The binder, a nanobody, covers a largely helical surface of an orphan protein from an unclassified Pseudoalteromonas, where aromatic and aliphatic side chains lie among charged ones. Every structure and effect on binding described here is computed, not measured.

The target sequence, possibly a single domain of the protein, is: MENDINMLSEHIMDLDNLKIEYNPKVIESLKEIREWSMEYVSEQFNAGLSLEDATKKLSTELNKNHPNLTDETIYNIFIYVHFYLCR

The starting nanobody is: QVQLQESGGGLVQAGGSLRLSCAASGNISRINVMGWYRQAPGKEREFVASITSFGSTLYADSVKGRFTISRDNAKNTVYLQMNSLKPEDTAVYYCAVVVLRRDGGLGLTEYWGQGTQVTVSS

The predicted pose of the binder on its target:
């Protein structure tokens, strides 16, 4: 599951409009992780944390809850979270 | 340490054009997002435009169709082409870059330029 998530993560911005076939369970899992990550960072911002502190806490939680995610996947999650929350 | 060098601001007549540039240098491992913000006197800083490493762009509604953001990844440089300028575009424009860091954990660090004045006269 997580290795397949890692392969899909470069498409994180386009999960609703993928041009390639992927296992629907993998797509759903990555969507859940990115939306959880959005909520998590939003809560840290509401608590007054900086972008740096919030994303460090996010990566710590992602490594804990999803230990086989690559740094590239976490980076792609960061792109998604920043794009929607940091305007 | 990351340094941002902004250029291209100035005085221009309404309807005119300017092109802002911002080059990032220093200890750069991976730039996540590059963007432009602006602050007029007595107002809060507001978002203008951003561009991701994937090439996805986002614009404030007030500049959509008039401003174009682009980046040159080889030079770590972001540009803002500003056309059809209006007096309400008068502001200090700030470049911002967001860099991936591993410093006690993987995270994002935000760096800001010193700002460049854009003045649009009637």
């Amino acid at each position: 599951m997580e290795n397949d998530i890692n392969m899909l993560s470069e498409h994180i911005m386009d999960l609703d409009n993928l041009k390639i076939e992927y296992n629907p369970k993998v797509i759903e899992s990555l969507k859940e992780i990115r939306e959880w990550s959005m909520e998590y960072v939003s809560e840290q911002f509401n608590a007054g944390l900086s972008l740096e502190d919030a994303t460090k806490k996010l990566s710590t939680e992602l490594n804990k809850n999803h230990p086989n995610l690559t740094d590239e996947t976490i980076y792609n999650i960061f792109i998604y979270v920043h794009f929607y929350l940091c305007r | 340490q990351v340094q941002l060098q902004e250029s291209g601001g100035g005085l221009v007549q309404a309807g005119g054009s300017l092109r802002l540039s911002c080059a990032a240098s220093g200890n750069i491992s991976r730039i996540n997002v590059m963007g432009w913000y602006r602050q007029a006197p007595g107002k809060e800083r507001e978002f203008v435009a951003s561009i991701t490493s994937f090439g996805s762009t986002l614009y404030a509604d007030s500049v959509k169709g008039r401003f174009t953001i682009s980046r040159d990844n080889a030079k770590n440089t972001v540009y803002l082409q500003m056309n059809s300028l209006k007096p309400e575009d008068t502001a200090v424009y700030y470049c911002a870059v967001v860099v991936l860091r591993r410093d006690g954990g993987l995270g994002l660090t935000e760096y800001w330029g010193q700002g460049t004045q854009v003045t649009v006269s009637s």

Numbering is sequential along each chain and follows no antibody scheme. Initially, CDR1 and CDR2 lie over target Y75, I79, H82 and F83, the framework meets target R87, and CDR3 stretches from target L51 and T55 to D71 and F78. Each variant is built from and compared with the reference, the best design so far.

After I31K in CDR1, the binder is predicted to hold the target about as tightly as the starting design does. The isoleucine only grazes target Y75, whereas the lysine forms salt bridges with target E10 and E72 and a hydrogen bond to N76. Binder R30 and N32 lose packing, which may offset these gains, and the reference is unchanged.

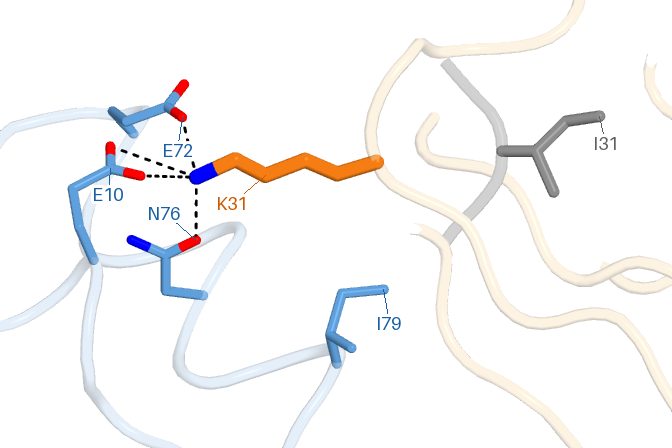
I31K beside target E10, E72, N76 and I79 (blue), with the old side chain (gray) overlaid on the pose of the new (orange). Only one of the repeated predictions is pictured each time, with dashes for its possible hydrogen bonds; a bond that most other predictions lack is treated as absent in the text.

The L108V variant, set against the reference, is a far weaker predicted binder. This CDR3 leucine rests against target L51, T55 and F78 while its backbone hydrogen-bonds to E52 and T55. With valine the binder cannot be placed reliably, suggesting that the shorter, β-branched side chain fits this hydrophobic site poorly.

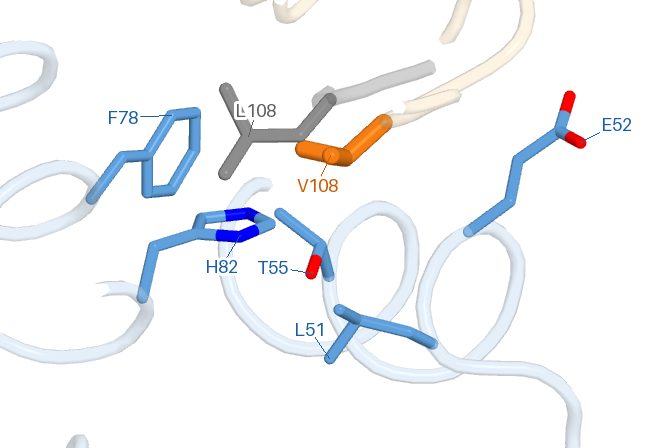
L108V with target L51, E52, T55, F78 and H82.

The R102L mutant looks like a step backward in predicted binding. The CDR3 arginine forms a salt bridge with target D71, whereas leucine finds no lasting partner. Losing that charge pair is the likely cost.

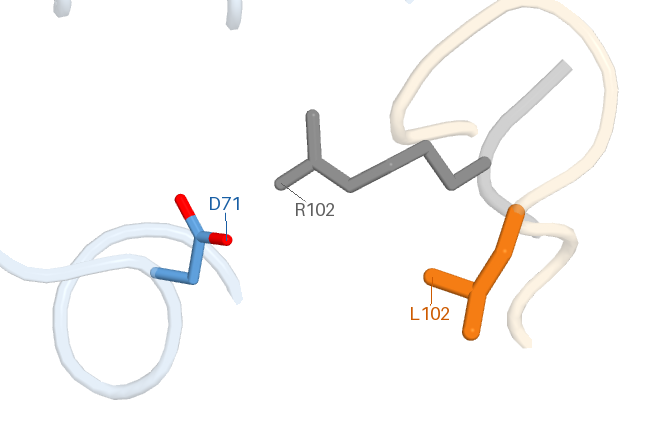
R102L with target D71.

After S56A, L106G and L108F together, the binder is expected to hold the target far more loosely, and its position becomes uncertain. In the reference, S56 of CDR2 touches target F83, L106 of CDR3 lies against target D71 and I74, and L108 occupies its hydrophobic site. Glycine removes a side chain and phenylalanine may crowd its neighbours, but the effects cannot be separated.

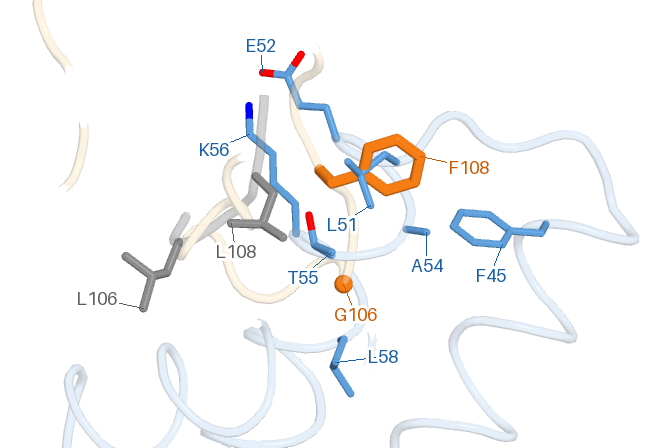
L108F and L106G overlaid on the earlier pose, near target F45, L51, E52, T55 and K56.

The variant combining I31K, V33I and G107L is a far stronger predicted binder and becomes the reference. K31 again pairs with target E10 and E72. In CDR1, I33 extends the valine's contact with target H82 to I79 and F83, while in CDR3, L107 lies against target E52 and K56, where glycine made only glancing contact with the helix. Since I31K alone changes little, the added nonpolar surface plausibly matters, although neither V33I nor G107L is tested alone.

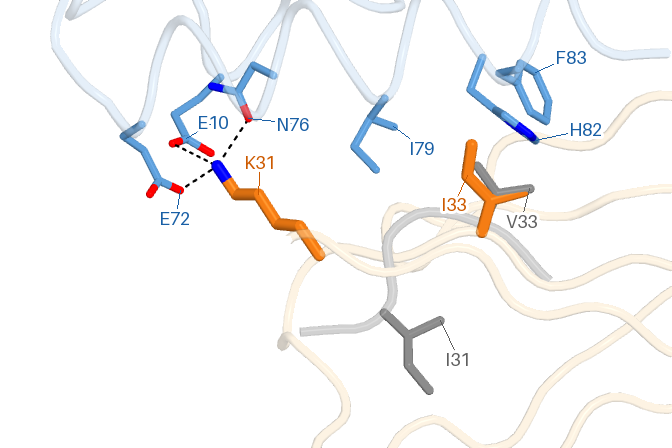
I31K and V33I, with the old binder overlaid on the new pose, beside target E10, E72, N76, I79, H82 and F83.

The E110P mutant looks like a large step backward in the predictions. The CDR3 glutamate contacts target L51 and hydrogen-bonds to H82, and with proline no dependable binding mode emerges. Proline cannot make that side-chain bond and may also distort the end of the loop.

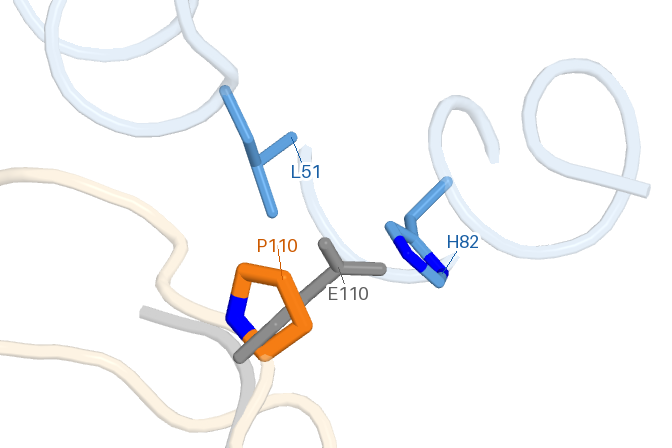
E110P overlaid on the earlier pose, with target L51 and H82.

After S50Y and L58N in CDR2 and G105W in CDR3, the modelled binder holds the target more loosely. Y50 and W105 replace residues that scarcely reach the target, the former engaging target F83 and the latter target K56 and N63. N58 keeps target F83 but exchanges Y84 for R87. Although CDR3 gains salt bridges, CDR1 loses those from R30 to target E72 and from K31 to target E10, along with the contact of I33 with target F83. The added bulk may shift the binder at the expense of CDR1.

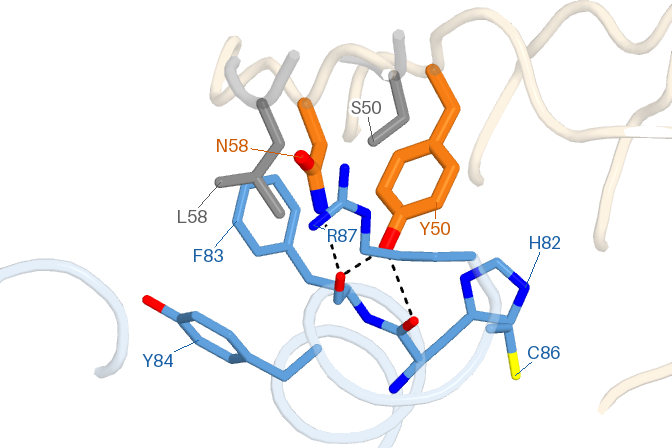
L58N and S50Y with target H82, F83, Y84, C86 and R87.

The L100F variant is computed to be a weaker binder than the reference. This CDR3 position keeps target Y75 and F78 and adds I79, yet binder K31 loses its bonds to target E10 and N76. The ring may be too large to fit without displacing CDR1.

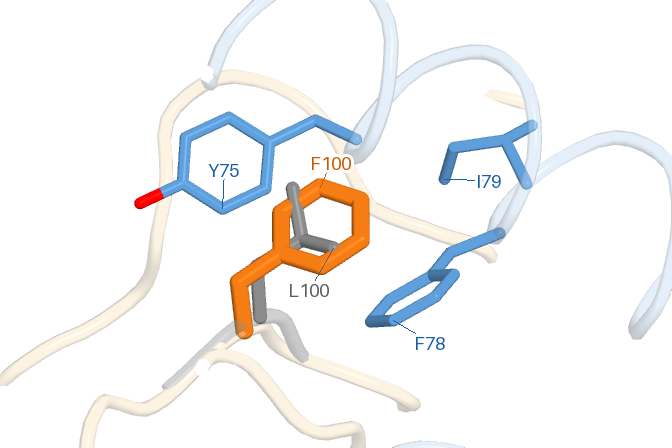
L100F with target Y75, F78 and I79.

The G104W mutant looks like a major setback for predicted affinity. The glycine merely brushes target K56, and tryptophan makes no stable contact, while the backbone hydrogen bonds from binder D103 and L106 to target K56 and S59 disappear. Glycine probably allows a CDR3 turn that a bulky residue disfavors.

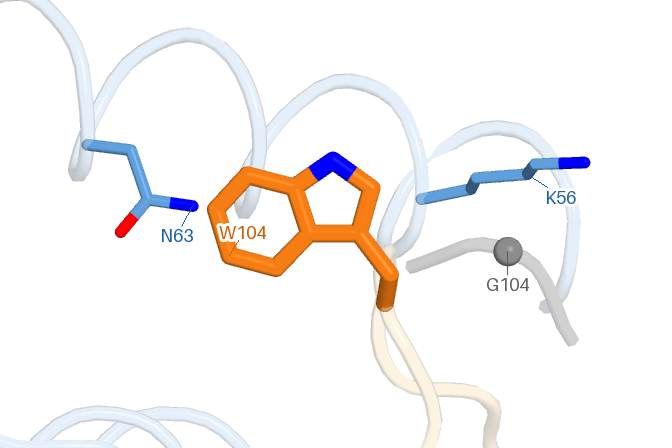
G104W with target K56 and N63.

After S50E, the binder is predicted to hold the target more loosely. The serine lies just within reach of target F83, and glutamate instead hydrogen-bonds to target H82. However, binder R30 loses target E72, and K31 loses its bonds to target E10 and N76. As in the variant containing S50Y, a larger residue here may unsettle CDR1.

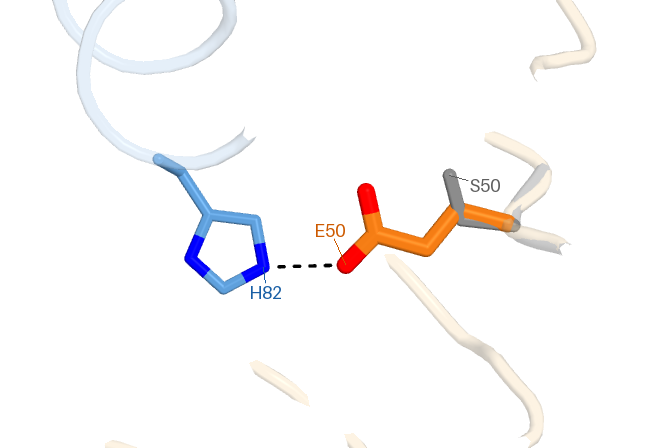
S50E beside target H82, with the old binder overlaid on the new pose.

The T109Y variant, compared with the reference, is a far weaker binder in the model. The CDR3 threonine touches and hydrogen-bonds to target E52, whereas tyrosine has no persistent contact. The loop also loses backbone bonds to target T55, K56 and S59, suggesting that the large ring lifts it from the helix.

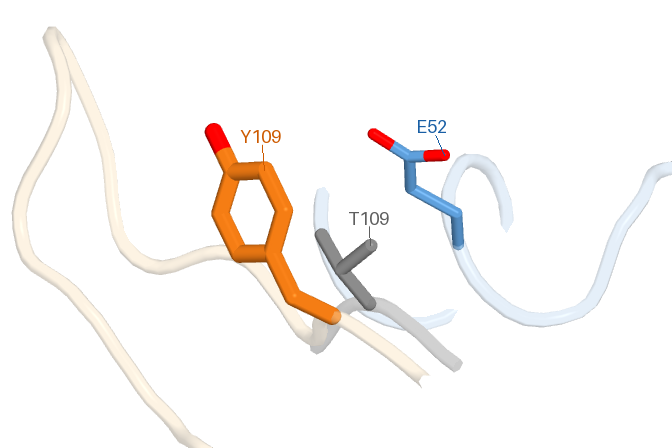
T109Y with target E52.

The mutant carrying F54H, L100F and L106M looks like a loss in predicted binding. In CDR2, F54 has no consistent contact in this reference, and histidine only skims target I79. M106 reproduces the leucine's contacts and F100 again adds target I79, while the salt bridges from binder R30 to target E72 and K31 to target E10 vanish. L100F, unfavorable alone, could account for the result, though the others may contribute.

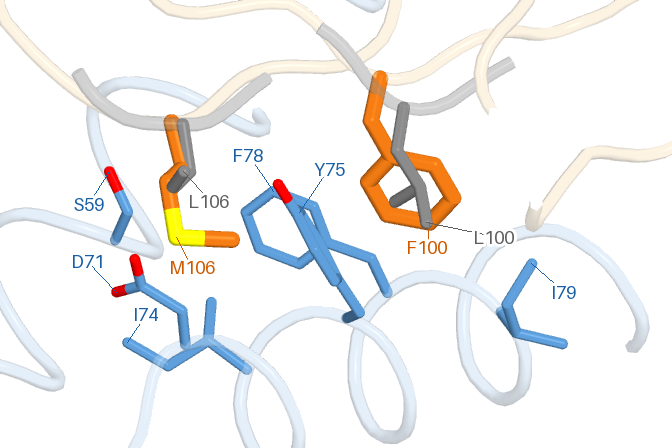
L106M and L100F with target S59, D71, I74, Y75, F78 and I79.

After L100I, the binder is expected to hold the target more tightly, and this variant becomes the reference. Isoleucine meets the same target residues as leucine, Y75 and F78, while binder T52 gains contact with target I79 and R101 gains a salt bridge with target E52. A change in branching without the bulk of phenylalanine may seat the loop better.

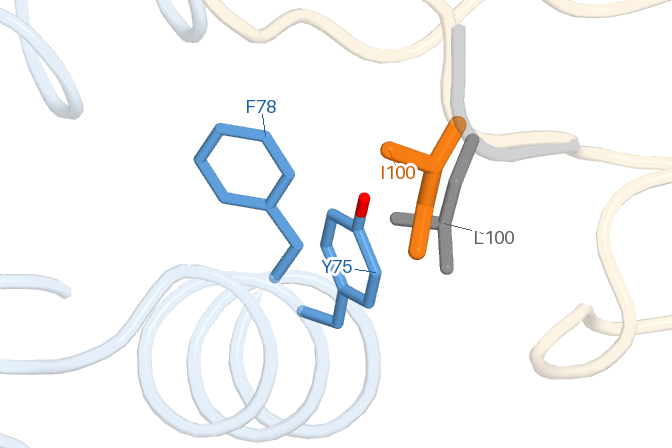
L100I with target Y75 and F78.

The L106H variant is a far weaker predicted binder than the new reference. Leucine lies among target D71, I74, Y75 and F78. Histidine hydrogen-bonds to target S59 and Y75 but loses I74, and the salt bridge of binder R101 disappears. Its hydrogen bonds probably do not repay the burial of a polar ring in a mostly hydrophobic site.

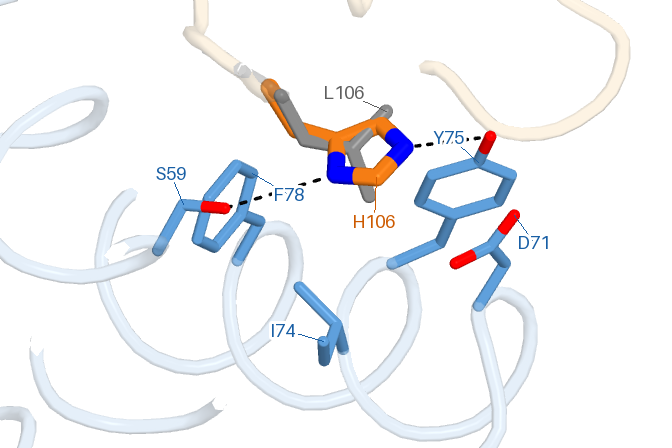
L106H with target S59, D71, I74, Y75 and F78.

The T57N mutant looks essentially neutral in the predictions and is not carried forward. Both side chains at this CDR2 position make only marginal contact with target F83, so there appears to be little to gain or lose.

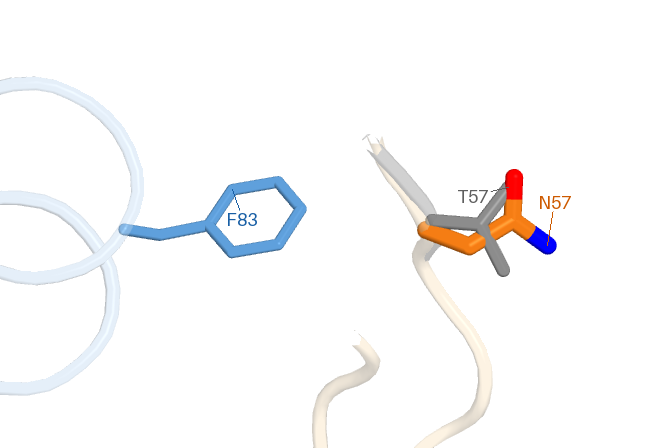
T57N with target F83.

After S56W, D103E and L108I, the binder is predicted to hold the target far more loosely, with no well-defined placement. In the reference, S56 touches target F83, the D103 backbone bonds to target K56, and L108 sits among target L51, T55, F78 and H82. The earlier L108V result makes another β-branched residue there suspect, but the bulky tryptophan or longer acid could also contribute.

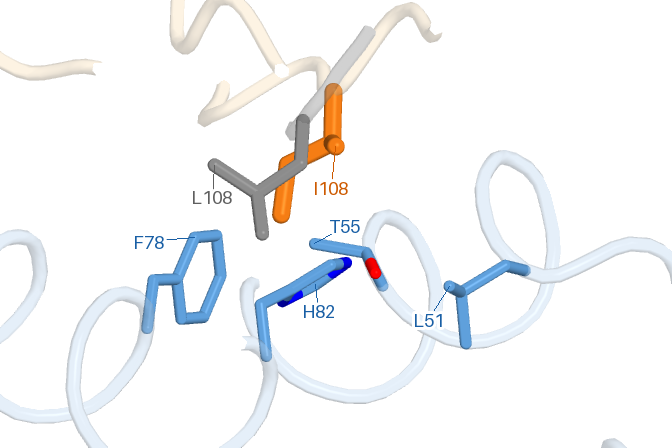
L108I with target L51, T55, F78 and H82.

The variant combining F54P, S56R and T109I is a far weaker binder by computation, and its contacts cannot be assigned with confidence. It removes a ring that in this reference lies against target M13, N76 and I79, replaces the small serine beside target F83 with a long charged residue, and deletes the hydroxyl facing target E52. Any of these could be responsible.

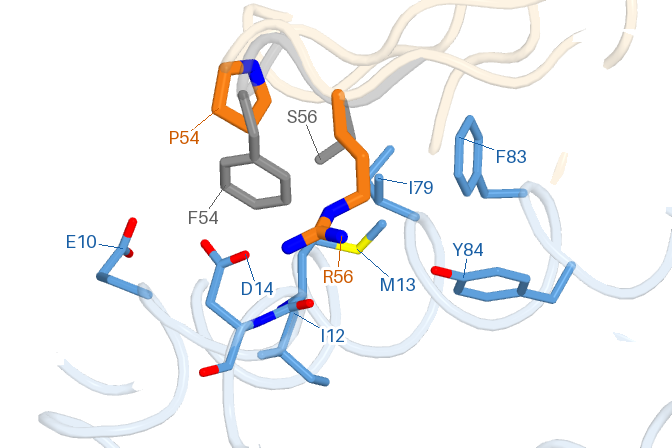
S56R and F54P overlaid on the earlier pose, near target E10, M13, I79, F83 and Y84.

The best design overall carries I31K, V33I, L100I and G107L. It is predicted to bind far more strongly than the starting nanobody, through a confidently modelled interface.

Its sequence is: QVQLQESGGGLVQAGGSLRLSCAASGNISRKNIMGWYRQAPGKEREFVASITSFGSTLYADSVKGRFTISRDNAKNTVYLQMNSLKPEDTAVYYCAVVVIRRDGGLLLTEYWGQGTQVTVSS

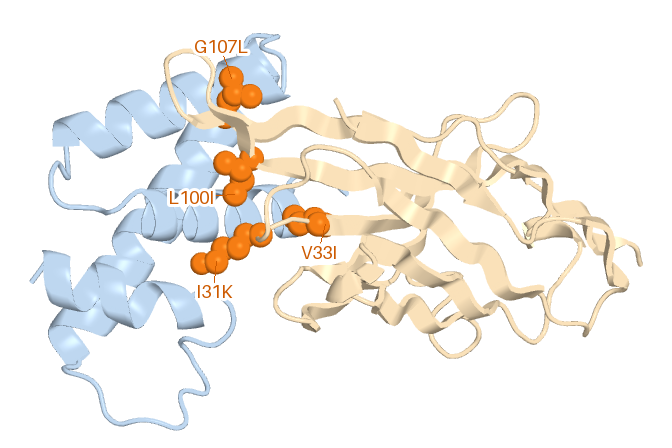
The final complex, with the target in pale blue, the binder in pale orange and the mutated side chains as orange spheres.

The predictions favor a binder whose CDR3 lays closely fitting aliphatic side chains around target F78: isoleucine at 100 and leucine at 106 and 108. Every variant that replaces L108 loses a reliable binding mode. They also favor I33 against target I79, H82 and F83, L107 against target E52 and K56, and K31 near target E10 and E72, although the benefit is seen only for the three together. Around this core, the preferred design keeps R102 paired with target D71, T109 bonded to target E52 and E110 bonded to target H82, with a glycine at 104 that seems to let the loop backbone meet the helix.

On the same computed evidence, the binder should avoid aromatic bulk at 100, 104 and 109, histidine at 106, proline at 110, loss of the charge at 102, and probably larger residues at 50. A new local contact is not enough, since several variants gain one while losing CDR1 salt bridges and are predicted to bind more weakly overall.